# Mutating an antibody Fv against a TUDOR domain-containing protein

The target is the hypervirulence associated protein TUDOR domain-containing protein from Bdellovibrionales.

Target sequence: MKPFKVHDKVQWQWLGRAIVGTVEEVYLESVTRIIKGKSITRHGSPEKPAYLVKSEAGNEALKLHTELQPHKKSKSPFKIFSDE

Starting Fv, numbered sequentially along each chain: VH: QVQLVQSGAEVKKPGSSVKVSCKASGYRFTRYQMHWVRQAPGQGLEWMGWILPGLDMTQYNEKFKGRVTITADKSTSTAYMELSSLRSEDTAVYYCARRNLIFDYWGQGTTVTVSS VL: DIQMTQSPSSLSASVGDRVTITCKASQNINLQLAWYQQKPGKAPKSLISSASTLQSGVPSRFSGSGSGTDFTLTISSLQPEDFATYFCQQYYSTPLTFGQGTKVEIK

This is the structural model for those sequences.
Amino acid sequence: MKPFKVHDKVQWQWLGRAIVGTVEEVYLESVTRIIKGKSITRHGSPEKPAYLVKSEAGNEALKLHTELQPHKKSKSPFKIFSDE
Amino acid sequence: QVQLVQSGAEVKKPGSSVKVSCKASGYRFTRYQMHWVRQAPGQGLEWMGWILPGLDMTQYNEKFKGRVTITADKSTSTAYMELSSLRSEDTAVYYCARRNLIFDYWGQGTTVTVSS
Amino acid sequence: DIQMTQSPSSLSASVGDRVTITCKASQNINLQLAWYQQKPGKAPKSLISSASTLQSGVPSRFSGSGSGTDFTLTISSLQPEDFATYFCQQYYSTPLTFGQGTKVEIK
């Protein structure tokens, strides 16, 4: 599985919705970030990296590689939502 | 104990290049971003870019894009920063720093002086 | 790019004083703010992450507060080893940017 790079367009699920955004950071170790006042931890590794992602609305999330999909300008089976 | 040991001071002429090394020990070198930050005399800190050695992934400050190249040798746990087309305003102390959320460990700094 | 503006640029204080340094970001950076201490001829040393989280080994007299655009570093009772230059740094987005520094000098 090829890791995402910084600036890659990706999508993920949030509250049952597909959210589009970009990769901001890549982690190959455990990472903890305070996001919206909550401590969020993801256990990144070379086999399953963790990522800081930012939605089009500017909201941040920490996701593992398995929680992200590439976002392409083709027909998508998922509805794309704003997370504002 | 995490330790970052940088190469020694350099005196360079305008138009030349400099390559600064940063040898890491005490942690898994390939797992963390290594950043380069410089500090001109009497000035603040300026971020130059980073490498994630495990993925050979880099990002550069646009200010330096085209003049800076950041590389790593995984077999020696050593990161390198090369700055080309040197100018007098490139005179600074150059630091490597490990990123673990923030810059939690720094090299001792390498003074680069650009003068004719 | 996100500009980080520190104030004051310098201050004079006595051992035991309460010292407050402010840092303002040109746009919302949430809690993605670090503080560093730098002594002459030395590399910076991390003090605080996420605006208020003290790094391991940092004395409890250091504290940080703020969110969004306005942040504060406080030294509750200044000690002789605290005379140094202090930098804030945002890590919300690249390019990563630092404040210009605040020099804390002995009065």

All structures and binding changes here are computed predictions, not measurements.

## 1. VH G54Y+M57Q

On this prediction, VH G54Y+M57Q would make binding much stronger. In CDR-H2, Gly54 only grazes target Leu28, whereas tyrosine packs against Leu28 and Pro46, plausibly covering a hydrophobic patch. VH Gln57 keeps methionine's contact with target Lys5, trades Val26 for Val6 and hydrogen-bonds to the Val6 backbone. Either mutation could drive the gain, and both enter the reference, our best design so far.

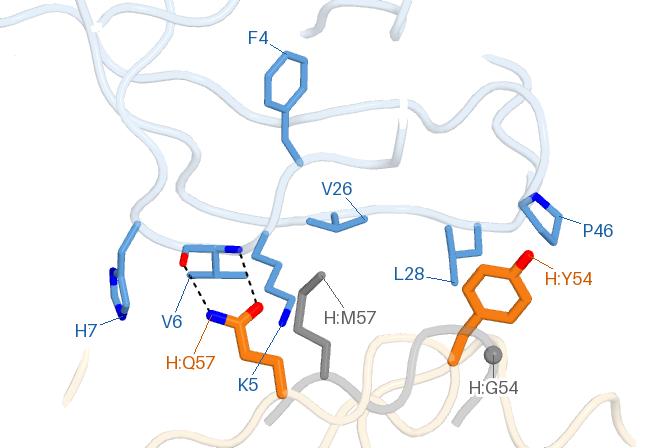
VH M57Q+G54Y near target Lys5, Val6, Leu28 and Pro46, with old side chains gray, new ones orange and target residues blue. Throughout, dashed lines are the polar contacts of just the one model drawn; the discussion ignores those that don't recur across predictions.

## 2. VH Y54T, VL L31F+Y91R+Y92N

With VH Y54T and VL L31F+Y91R+Y92N, the Fv is predicted to bind far worse, and it finds no reliable pose. Threonine probably cannot cover target Leu28 and Pro46, and VL Arg91 may repel target Arg33. The reference stays.

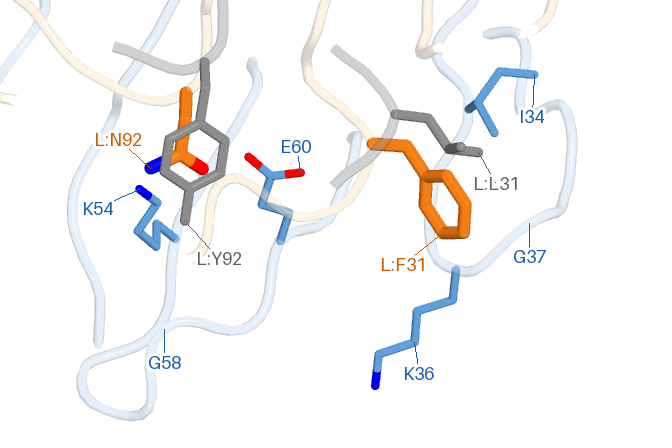
VL Y92N+L31F near target Ile34, Lys54, Gly58 and Glu60.

## 3. VH Y32L+L55F+R99K, VL L31T

Modelled binding after VH Y32L+L55F+R99K and VL L31T is far worse than the reference's. Beforehand, VH Tyr32 rests against target Glu29, VH Leu55 meets Pro3, Lys5 and Val26, and VH Arg99 pairs with Glu25. The mutant's placement is too uncertain to say which change hurts.

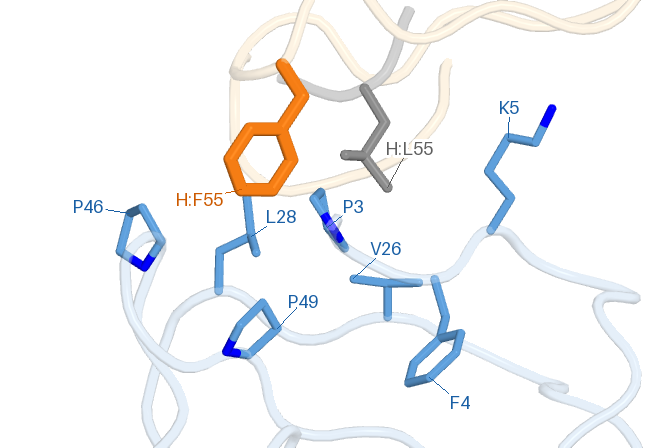
VH L55F near target Pro3, Lys5 and Val26.

## 4. VH L52P, VL N30D

The prediction is that VH L52P with VL N30D would weaken binding sharply. No dependable pose emerges. Proline may distort CDR-H2 where leucine lay against target Val26 and Leu28, and VL Asp30 may repel target Glu60.

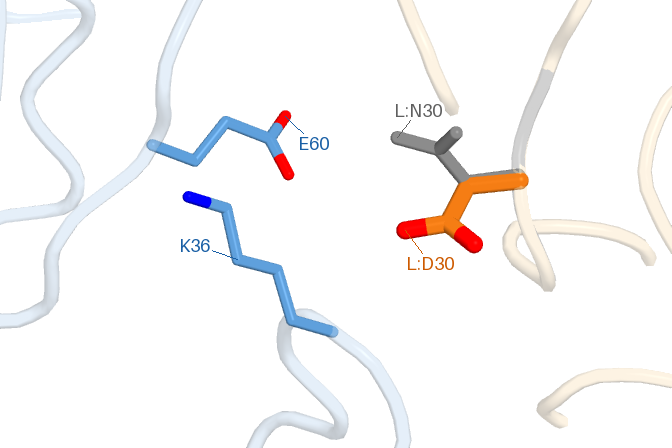
VL N30D laid onto the reference pose, near target Lys36 and Glu60.

## 5. VH Y54V, VL Q32L

The mutant combining VH Y54V and VL Q32L is expected to bind far worse. Its pose is unresolved, but leucine cannot reproduce VL Gln32's hydrogen bonds to target Arg33 and Glu60, and valine lacks tyrosine's reach toward target Pro46.

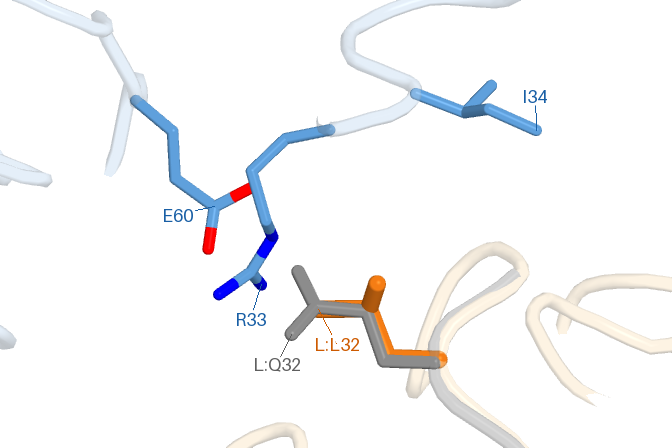
VL Q32L laid onto the reference pose, near target Arg33, Ile34 and Glu60.

## 6. VH R99H+L101H, VL Y91D+Y92E

Predicted binding after VH R99H+L101H and VL Y91D+Y92E falls far below the reference's, without a trustworthy pose. Mostly neutral histidine probably cannot sustain VH Arg99's salt bridge to target Glu25. VH Leu101's packing against target Arg33 is also at risk, and VL Glu92 may repel target Glu60.

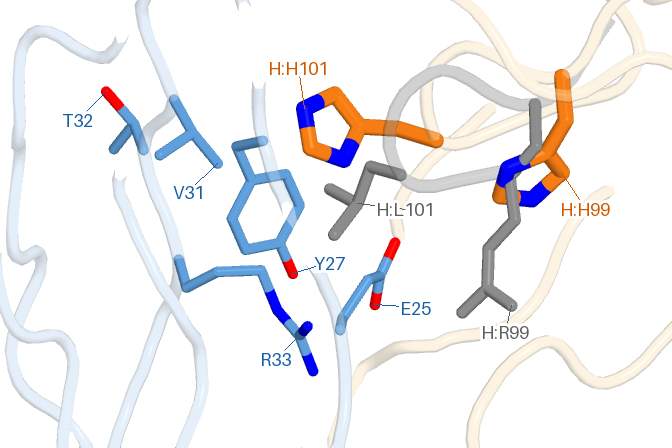
VH L101H+R99H near target Glu25, Tyr27 and Arg33.

## 7. VH R31S+Y54W+L55V, VL S50T

As computed, VH R31S+Y54W+L55V with VL S50T would make binding much weaker. Serine gives up the charge that pairs VH Arg31 with target Glu29 and the length that spans Leu28 and Pro46. Without a settled pose, that is only one possible cause.

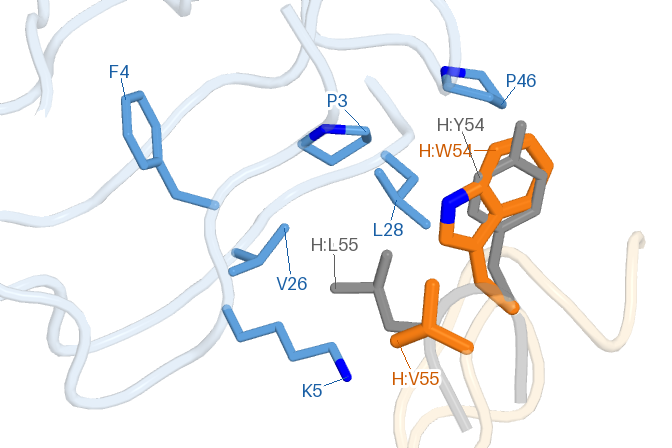
VH L55V+Y54W laid onto the reference pose, near target Pro3, Val26, Leu28 and Pro46.

## 8. VH R31S+Y32R

The VH R31S+Y32R mutant is predicted to bind far worse. VH Ser31 hydrogen-bonds to target Glu29, and VH Arg32 takes over the salt bridge but sits near target Arg33, a like charge. The pose shifts, costing VH Arg28 its bridge to target Glu29 and VH Tyr54 its contact with Pro46. Where the positive charge sits seems to matter.

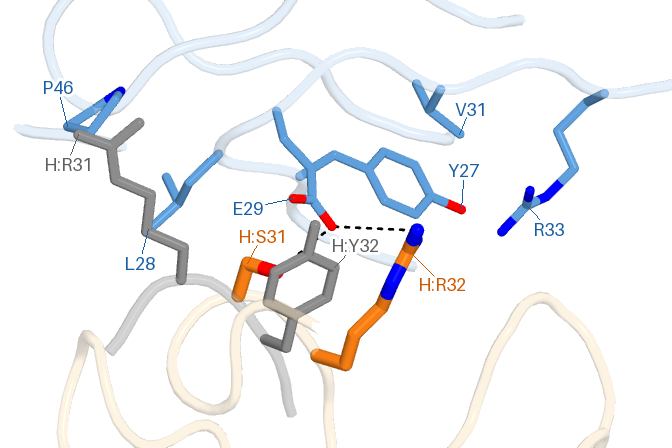
VH R31S+Y32R near target Tyr27, Leu28, Glu29 and Arg33.

## 9. VH R28Q+R31K+Y54F+L55Y

Computed binding after VH R28Q+R31K+Y54F+L55Y is far worse than the reference's. VH Lys31 and Phe54 preserve their predecessors' contacts, so suspicion falls elsewhere. VH Gln28 loses the salt bridge to target Glu29, and the bulkier VH Tyr55 leaves target Lys5 and Val26 for Leu28 and the Pro46 backbone.

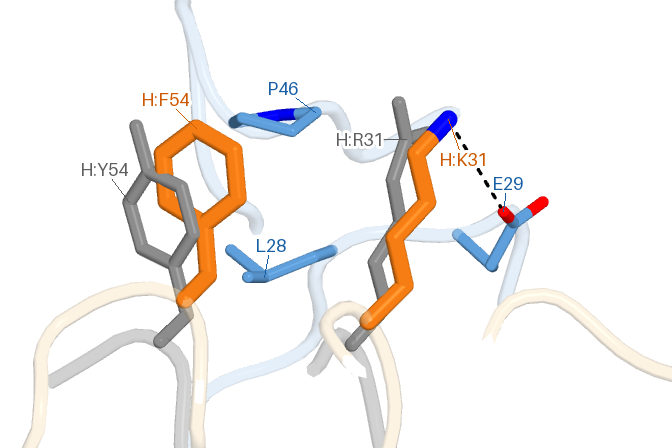
VH R31K+Y54F near target Leu28, Glu29 and Pro46.

## 10. VH R28Y+Y32L+L52I, VL Y91I

On this prediction, VH R28Y+Y32L+L52I with VL Y91I would make binding weaker. Target Glu29 loses its salt bridges to VH positions 28 and 31 and its packing against VH position 32, a likely cost. VH Ile52 also fits more loosely than leucine, only brushing target Val6 and Leu28. Mutant 1 remains the reference.

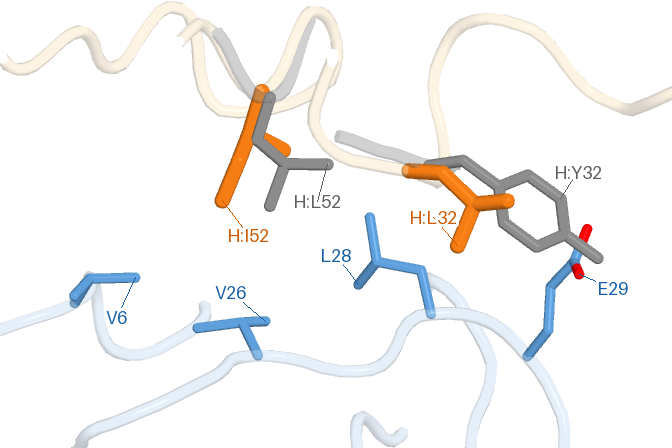
VH L52I+Y32L near target Val6, Val26, Leu28 and Glu29.

## 11. VH R31Y+Y54G

With VH R31Y+Y54G, the Fv is expected to bind far worse. It cannot be placed reliably, but the mutations remove a charge facing target Glu29 and the ring covering Leu28 and Pro46, probably undermining that whole patch.

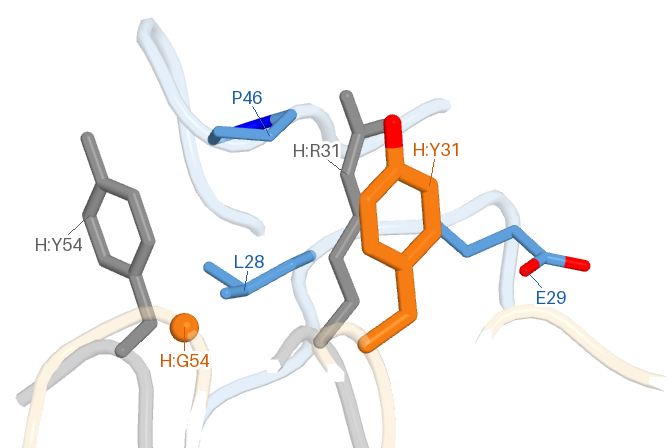
VH R31Y+Y54G near target Leu28, Glu29 and Pro46.

## 12. VH Q57L+L101P

Predicted binding after VH Q57L+L101P is better than the reference's. VH Leu57 keeps target Lys5 but loses Val6, while VH Pro101 lies against target Arg33 as leucine did. The gain may come from new hydrogen bonds, VH Gln33 to the target's Val26 backbone and VH Asn100 to its Ser30 backbone, perhaps helped by proline stiffening CDR-H3. This mutant becomes the reference.

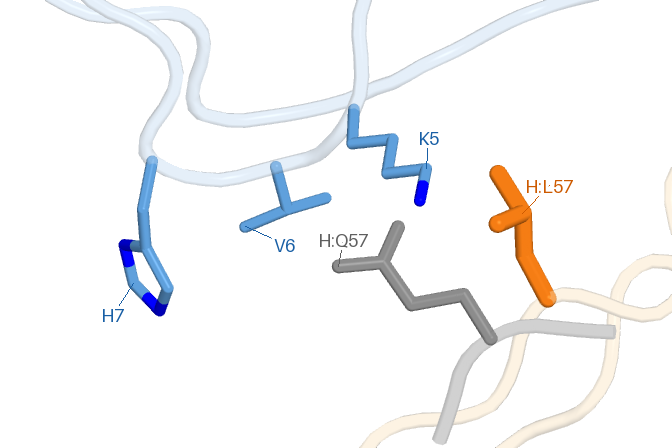
VH Q57L near target Lys5, Val6 and His7.

## 13. VH F29A+L57Q+N100H, VL P95S

As modelled, VH F29A+L57Q+N100H with VL P95S would make binding stronger. VH Gln57 recovers its packing and backbone hydrogen bond at target Val6. VH His100 retains asparagine's contacts with target Tyr27, Ser30 and Val31, and its ring also reaches Glu29. VH position 29 and VL position 95 make no lasting target contact before or after. No mutation can be credited alone, and all pass into the reference.

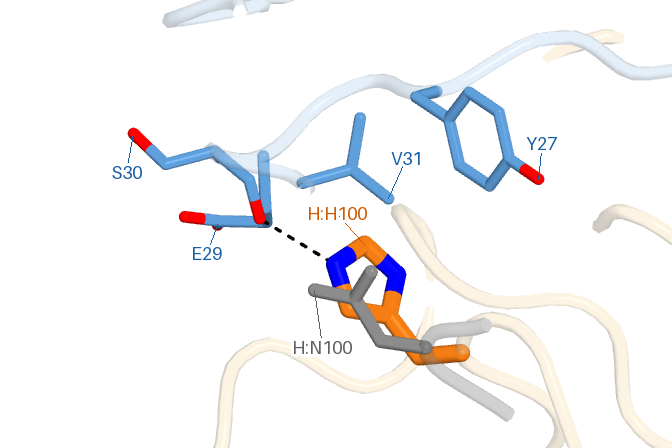
VH N100H near target Tyr27, Glu29, Ser30 and Val31.

## 14. VH R31T+L55W, VL S50E+S93V

The mutant carrying VH R31T+L55W and VL S50E+S93V is predicted to bind far worse. VH Thr31 reduces the salt bridge with target Glu29 to a hydrogen bond. VH Trp55 reaches target Leu28 and Pro49, but VH Gln57 loses Val6, perhaps through crowding. A new bridge from VL Glu50 to target Arg33 apparently cannot compensate.

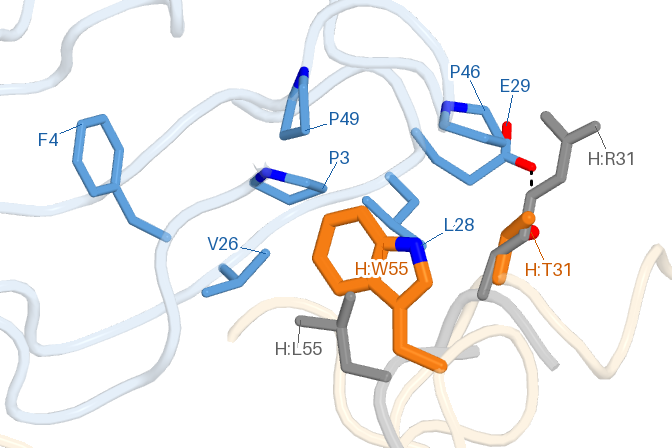
VH L55W+R31T near target Pro3, Leu28, Glu29 and Pro49.

## 15. VL S50D+Y91G

Modelled binding after VL S50D+Y91G is on par with the reference's. VL Asp50 still touches target Ile34, adding a hydrogen bond to its backbone and a salt bridge to Arg33. VL Gly91 surrenders tyrosine's packing against that same arginine. The effects may cancel, and the reference stays.

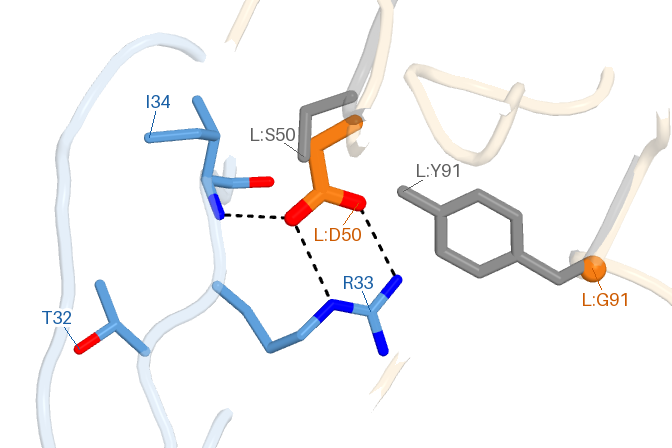
VL S50D+Y91G near target Thr32, Arg33 and Ile34.

## What the target wants

Mutant 13 is the best overall, predicted to bind far better than the starting Fv. It carries VH F29A+G54Y+M57Q+N100H+L101P and VL P95S.

Final sequence: VH: QVQLVQSGAEVKKPGSSVKVSCKASGYRATRYQMHWVRQAPGQGLEWMGWILPYLDQTQYNEKFKGRVTITADKSTSTAYMELSSLRSEDTAVYYCARRHPIFDYWGQGTTVTVSS VL: DIQMTQSPSSLSASVGDRVTITCKASQNINLQLAWYQQKPGKAPKSLISSASTLQSGVPSRFSGSGSGTDFTLTISSLQPEDFATYFCQQYYSTSLTFGQGTKVEIK

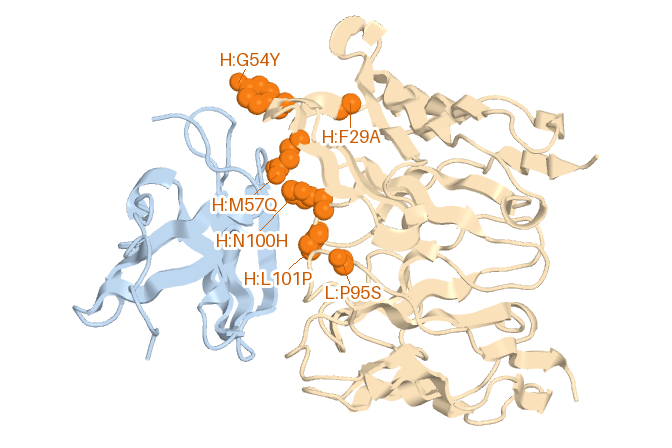
The final complex, with the target pale blue, the binder pale orange and side chains that differ from the start as orange spheres.

The predictions favor arginines at VH 28 and 31, with Tyr32 alongside, around target Glu29. In CDR-H2 they favor Tyr54 over target Leu28 and Pro46, and leucines at 52 and 55 against target Val26. VH Gln57 suits the target's Val6 backbone, although one mutant improves without it.

In CDR-H3, the favored set is Arg99 against target Glu25, His100 along target Tyr27 to Val31, and Pro101 against target Tyr27 and Arg33. VL supplies polar Asn30 and Gln32 for target Glu60, aromatic Tyr91 for target Arg33, and Tyr92 for target Lys54 and Glu60.

Every mutant combines changes, so these preferences are inferences. On that footing, the predictions argue against stripping positive charge from around target Glu29, adding more beside target Arg33, shrinking VH Tyr54 or putting a bulky aromatic at VH 55.